The target is the NIF system FeS cluster assembly NifU N-terminal domain-containing protein from Williamsoniiplasma.

Target sequence: MSFLHRRVMKQYTEQEMRKIIVERYSKPQNFSEQKPNLYAEVKLKLDTCSDQLNLFIKTANNLIIDVKFNGTGCAIATASADILCEMMKDESFEKAGELLNEYTHLIEHDQEVDANLLNDLIVFQNVYKQRARKKCATLFSNGLLTIIKGENNEK

Starting minibinder sequence: QNVEPYKIGNKILGFTDDGIYLLDLKKKKMQPIDDDSDIFWDLLKHKISKDVSPEEIELFKKLLNQ

Folding the sequences together gives this model.
């Protein structure tokens, strides 16, 4: 008999994970009707669905000061955006990159992941079973990755 | 009996101690939502609110106990 489950280090039941997704979708904590003053805006769009999110970010000295979002997205896109905003706040670009890369592995299901690092993002651990929803799950995280990697051009 | 309800069109999605249930308000019929069911994920393509009336909650609880 095994007491351990290889996939889950933070103990969420399937019902708890689904409930967190629904709650974040119905009542997101980091939604902003308008771009806050002195924030940059990045428009995020999926080719294959109607997801259109706006990412609002304030940075200084390779630190993410704050992240907000608005727009229209499915539950997975909206809930992941809301949780990511919370987890990115006050993070260095380096630490944010580590977290965002780990989250991509969670969604792609291509290696073991650190559940302690992912925190509440672990609620998306079963999204990989739904191929069409993978793109929704990474819409916002890919936007964040692009922003923090934008400083890695030739200069 | 704890029910955390969300409204989706003419349906109530309820998280209960015994699982996840979907109530069709027009048909007054309730069904459990299976763990791997596409029904749950398809519901999430729609707008969800927490604006569930006391009457709708009582109907949900009544049908849940049948």
């Amino acid at each position: 008999m095994s007491f351990l489950h290889r996939r889950v280090m933070k103990q969420y039941t399937e019902q708890e994970m689904r409930k967190i997704i629904v709650e974040r979708y119905s009542k997101p904590q980091n939604f902003s009707e308008q771009k806050p003053n002195l924030y940059a805006e990045v428009k995020l769009k999926l080719d294959t669905c109607s997801d259109q999110l706006n990412l609002f970010i304030k940075t200084a000295n390779n630190l993410i000061i704050d992240v907000k979002f608005n727009g229209t997205g499915c539950a997975i896109a909206t809930a992941s955006a809301d949780i990511l905003c919370e987890m990115m706040k006050d993070e260095s670009f380096e630490k944010a990159g580590e977290l965002l890369n780990e989250y991509t592995h969670l969604i792609e299901h291509d290696q073991e992941v650190d559940a302690n690092l992912l925190n509440d993002l672990i609620v998306f651990q079963n999204v990989y079973k739904q191929r069409a929803r993978k793109k929704c799950a990474t819409l916002f995280s890919n936007g964040l990755l692009t922003i923090i990697k934008g400083e890695n051009n030739e200069k | 009996q704890n029910v955390e309800p969300y409204k989706i069109g003419n349906k109530i999605l309820g998280f209960t101690d015994d699982g996840i249930y979907l109530l069709d308000l027009k048909k007054k019929k309730m069904q459990p939502i299976d763990d791997d069911s596409d029904i749950f994920w398809d519901l999430l393509k729609h707008k969800i609110s927490k604006d569930v009336s006391p009457e709708e909650i009582e109907l949900f609880k009544k049908l849940l106990n049948q």

All structures here are modeled, and every effect on binding is an estimate that no experiment has tested.

The first design changes L to A at position 13, on the binder's second strand, where the leucine only grazes target V22. Predicted affinity decreases, so the starting sequence remains the reference, the design on which edits are made and against which they are judged. The alanine variant has no reliable placement on the target. Leucine may support the packing around it despite making little direct contact.

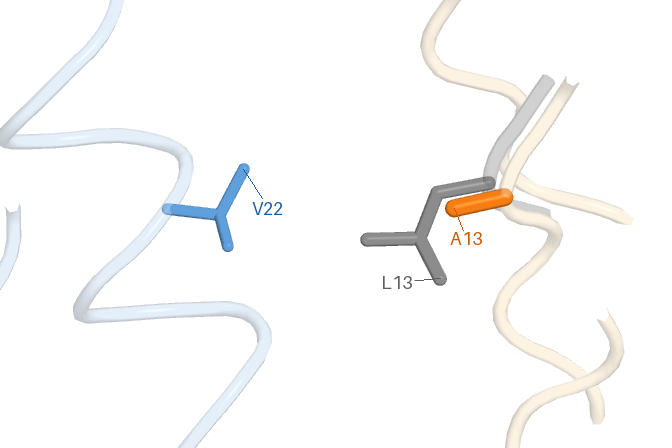
L to A at position 13 near target V22, with the old side chain gray, the new one orange and target residues blue. The close-ups each come from a single predicted structure, whose polar contacts are dashed; the description keeps to bonds found in a majority of the models.

The same leucine at the edge of target V22 is next edited from L to W at position 13. This design comes out far behind in the prediction, and its binding geometry is also uncertain. With both a smaller and a larger side chain losing, the site probably suits one of about leucine's size.

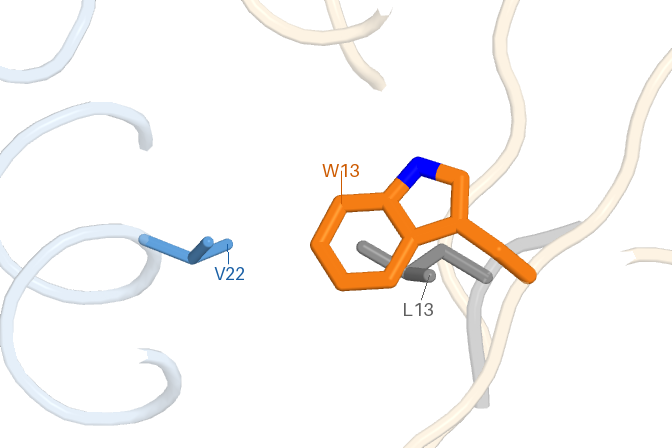
L to W at position 13, beside target V22.

In a binder loop, K to P at position 47 replaces a lysine that brushes target Y25. Predicted affinity increases, and this design becomes the reference. Proline makes no lasting target contact. Elsewhere, binder L44 gains packing against target V22 while binder I48 loses it, and binder Y6 and K50 lose their polar links to target E23. These contacts do not explain the gain, though proline may stiffen the loop in a useful shape.

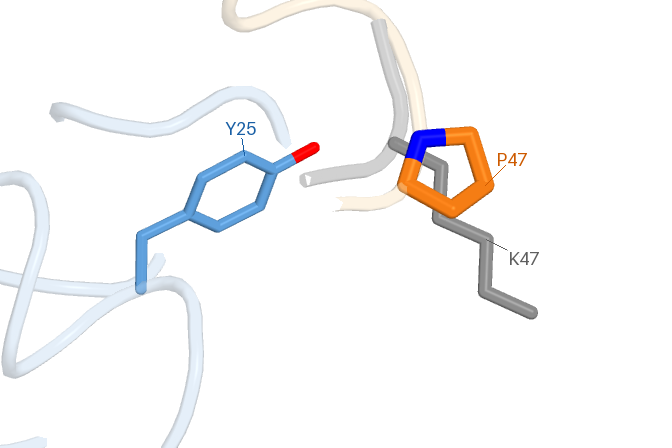
K to P at position 47, with target Y25.

On the first strand, Y to T at position 6 replaces a ring that rests against target V22. The design is expected to be a weaker binder than the reference. Threonine still touches V22, and binder W41 and K50 pick up contacts with target R18 and K27, respectively. The short side chain probably covers the target helix less fully than tyrosine.

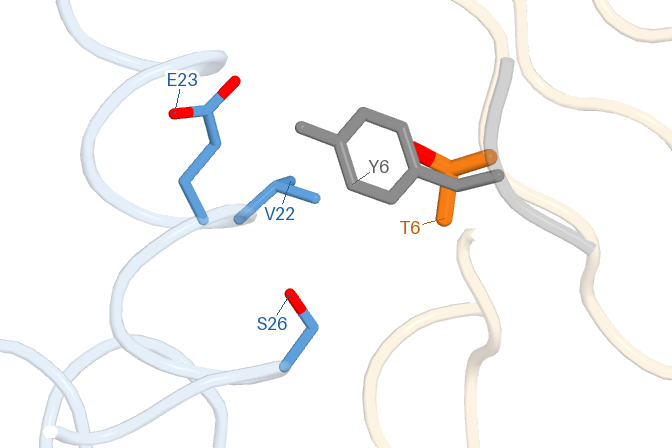
Y to T at position 6, facing target V22, E23 and S26.

Binder D38, in the first helix, forms a hydrogen bond with target Q130 and a salt bridge with target R133. With D to T at position 38, predicted affinity decreases. Threonine holds neither partner, and the binder also loses backbone hydrogen bonds to target R18 and Y25. A negative charge appears useful near R133.

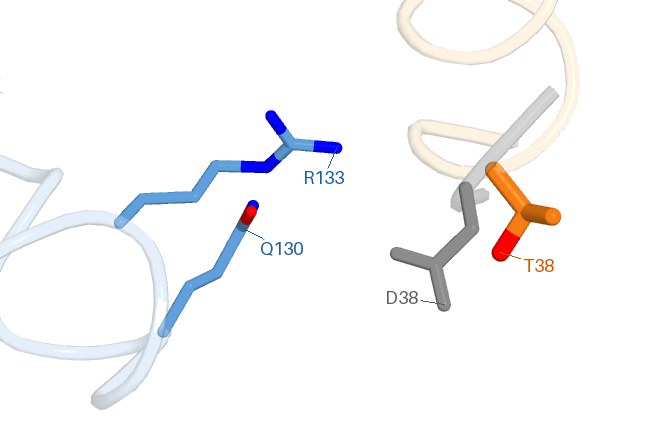
D to T at position 38, with target Q130 and R133.

The edit I to R at position 20 alters a third-strand residue lying against target Q15 and R18. It comes out behind in the prediction. The arginine makes a backbone hydrogen bond to Q15 and still contacts R18, but it brings two positive charges together. That repulsion likely outweighs the added bond.

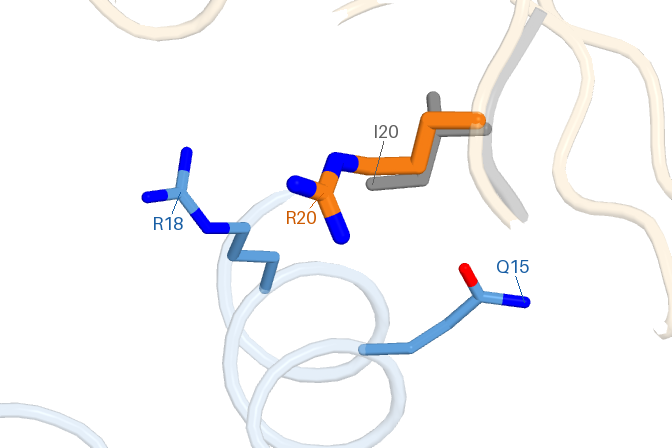
I to R at position 20, next to target Q15 and R18.

Binder E4, on the first strand, leans on target K19 and forms a salt bridge with it, while sitting near the like charge of target E23. After E to R at position 4, predicted affinity decreases sharply. No dependable bound arrangement emerges. Arginine could in principle pair with E23, but turning attraction to K19 into repulsion probably matters more.

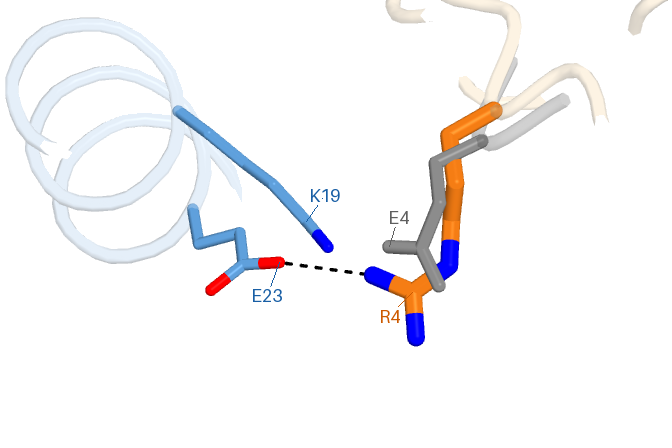
E to R at position 4, with target K19 and E23.

The loop edit I to L at position 48 moves the branch point of a side chain touching target Y25 and S26. The result is expected to be a weaker binder. Leucine keeps Y25 and contacts target V22 in place of S26. Since the two side chains are similarly hydrophobic, shape is the likely difference.

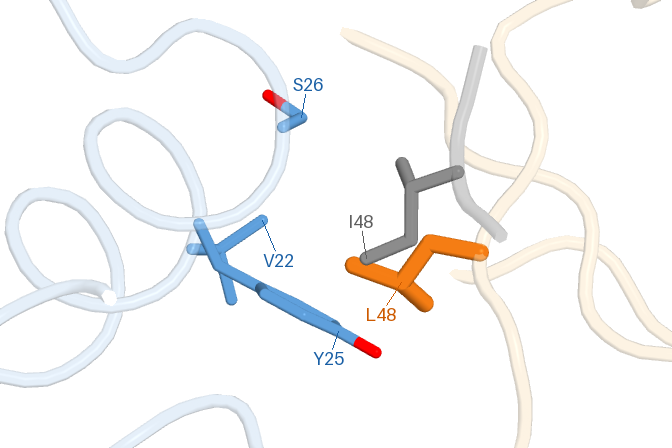
I to L at position 48, among target V22, Y25 and S26.

On the second strand, binder F15 lies across target R18, K19 and V22. Changing F to W at position 15 puts the design behind the reference in the prediction. Tryptophan retains those contacts and donates a hydrogen bond to the backbone of target Q15, but binder T16 loses its own backbone hydrogen bond to Q15. The larger ring may disturb how the strand sits.

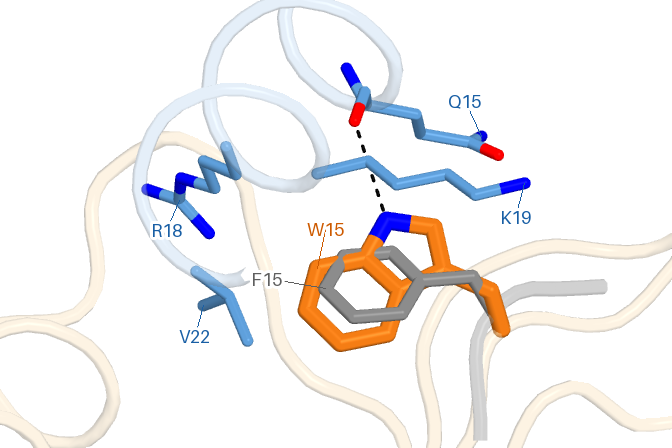
F to W at position 15, against target Q15, R18, K19 and V22.

Another design combines F to I at position 15 with I to L at position 48. The phenylalanine covers target R18, K19 and V22, and the loop isoleucine meets target Y25 and S26. Predicted affinity decreases greatly, and the complex cannot be modeled with confidence. The edit at position 48 costs less alone, which suggests that removing the aromatic ring adds to the damage.

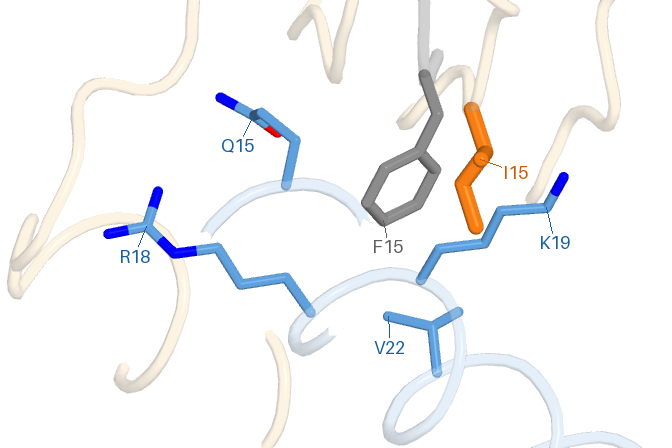
F to I at position 15, with target Q15, R18, K19 and V22.

With F to E at position 15, an acid replaces the ring that spans target R18, K19 and V22. This design is expected to be a much weaker binder, and it finds no convincing position on the target. Although R18 and K19 are positive, their long carbon stems and V22 seem to form a surface better suited to a flat, nonpolar ring than to an opposite charge.

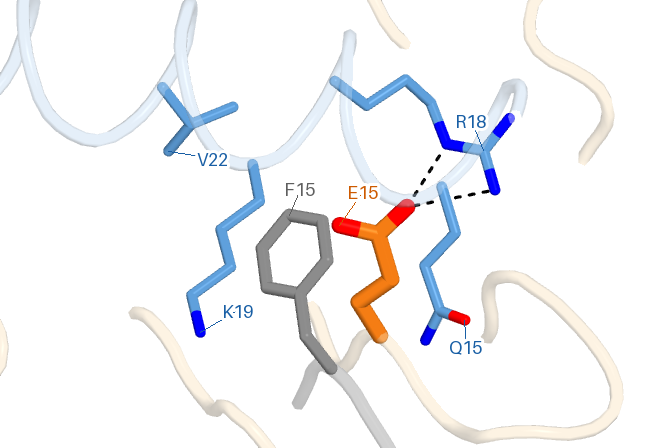
F to E at position 15, near target Q15, R18, K19 and V22.

Back on the first strand, E to A at position 4 removes the charge that pairs with target K19 and lies close to target E23. Predicted affinity decreases. Alanine still touches K19 but cannot form the salt bridge. Taken with the larger loss for arginine, this suggests a preference for negative over neutral, and neutral over positive.

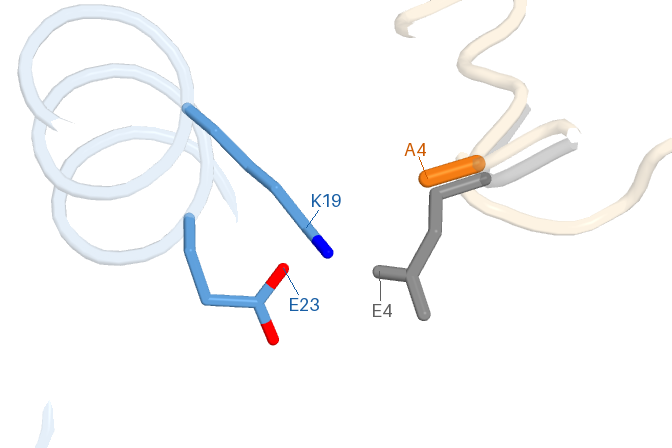
E to A at position 4, beside target K19 and E23.

The next design pairs D to M at position 34 with F to W at position 40. The loop aspartate hardly reaches target R18, while the helix phenylalanine presses against target R18 and V22. The pair comes out ahead in the prediction and joins P47 in the reference. Binder M34 makes a backbone hydrogen bond to R18, and W40 keeps the old ring's partners. Binder Y6 regains its hydrogen bond to target E23, and binder W41 trades target I21 and I76 for V127. A broader ring or a better seated loop could be responsible, but neither edit is tested alone.

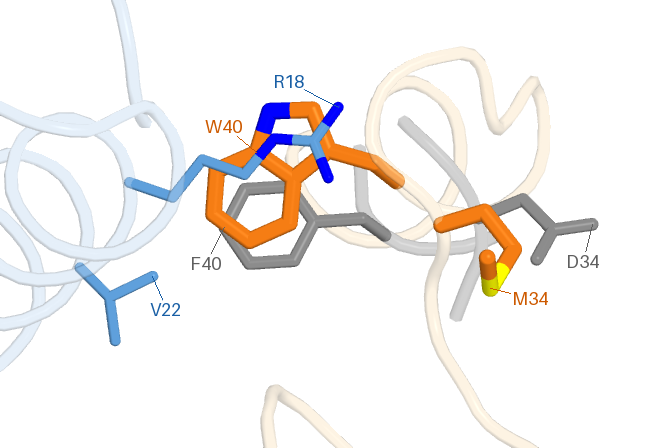
D to M at position 34 and F to W at position 40, with target R18 and V22.

S to H at position 37 is then combined with L to Y at position 44. The loop serine skims target R18. The helix leucine nestles against target A75 and I76, and its backbone forms a hydrogen bond with that of A75. Predicted affinity decreases steeply, leaving no trustworthy model of the contacts. Tyrosine may be too bulky for so close an approach, although the histidine could also contribute.

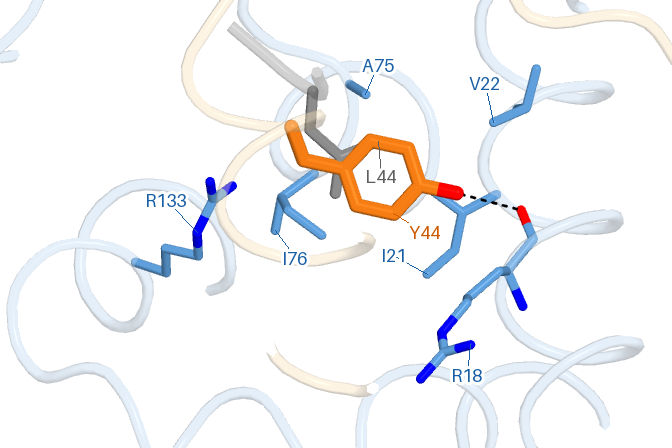
L to Y at position 44, with surrounding target residues including A75 and I76.

Two neighboring loop residues change together, D to E at position 35 and D to W at position 36. Binder D35 touches target E14 and makes a backbone hydrogen bond to target R18, which binder D36 only just reaches. The design falls far behind in the prediction. Yet E35 keeps the backbone bond, and W36 forms a hydrogen bond with E14 while spreading over target E14, M17, R18, I21 and N126. The added contacts do not explain the loss; accommodating them may strain the loop or shift the binder.

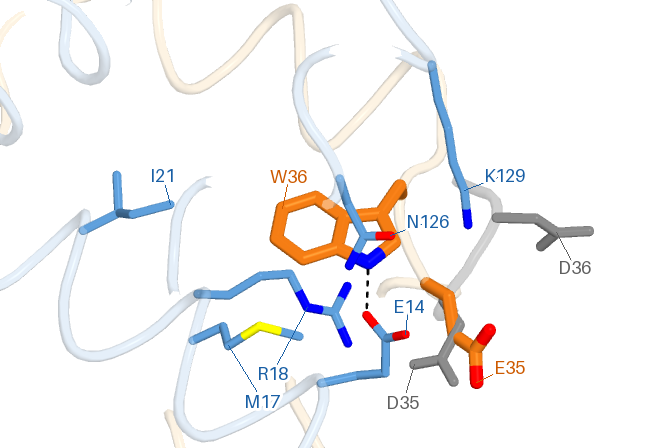
D to E at position 35 and D to W at position 36 near target E14, M17, R18, I21 and N126, with the old binder laid onto the new pose.

The edit L to N at position 44 puts a polar side chain of similar size where leucine meets target A75 and I76. A much weaker binder is expected, and its placement is unresolved. Burying an amide against these nonpolar residues is probably costly, and it may also unsettle the backbone hydrogen bond to A75.

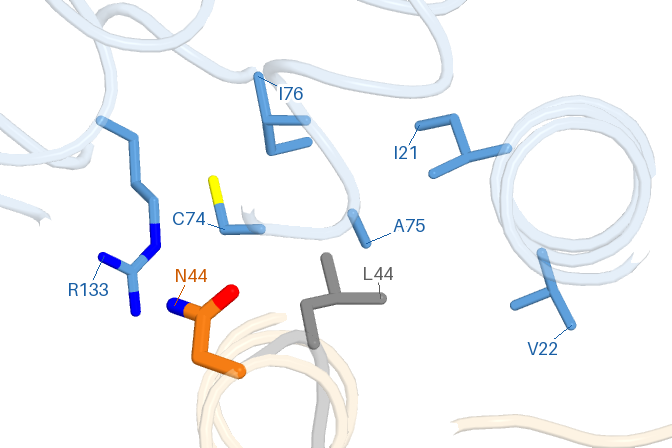
L to N at position 44 near target A75 and I76, with the variant laid onto the earlier design's pose.

In the first helix, K to D at position 45 reverses the charge of a lysine lying against the positive target R133. Predicted affinity increases greatly, and this design becomes the reference. Aspartate forms a salt bridge with R133. The likely reason for so large a gain is that a single edit both removes a repulsion and creates an attraction.

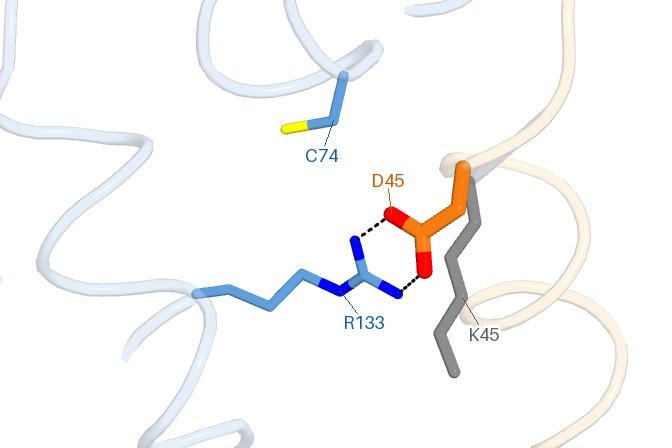
K to D at position 45, with target C74 and R133.

The best design overall carries D to M at position 34, F to W at position 40, K to D at position 45 and K to P at position 47. It is expected to be a much stronger binder than the starting design, and its interface is modeled with confidence.

Final sequence: QNVEPYKIGNKILGFTDDGIYLLDLKKKKMQPIMDDSDIWWDLLDHPISKDVSPEEIELFKKLLNQ

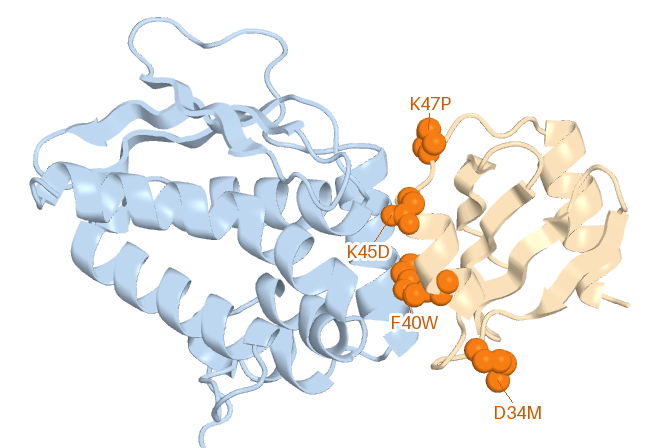
The whole final complex, with the target pale blue, the binder pale orange and the side chains that differ from the start as orange spheres.

The predictions favor a binder that covers the target helix from Q15 to S26 with well-fitted aromatic and nonpolar side chains: Y6, F15, I20, I48 and W40, the last introduced together with M34. Binder L44 supplies a medium-sized hydrophobic group against target A75 and I76, and binder W41 covers target N126, V127, Q130 and R133. Backbone hydrogen bonds link binder positions 16, 34, 35, 44 and 46 to the target.

Acids are favored at binder position 4, facing target K19, and at position 45, facing target R133. Binder L13, D38 and P47 are also worth keeping, although they make no steady target contact in the final model.

The predictions argue against positive charges at binder positions 4, 20 and 45, polar replacements at 15 and 44, a small residue at 6, and large changes of size at 13. They also discourage adding bulk simply to touch more of the target.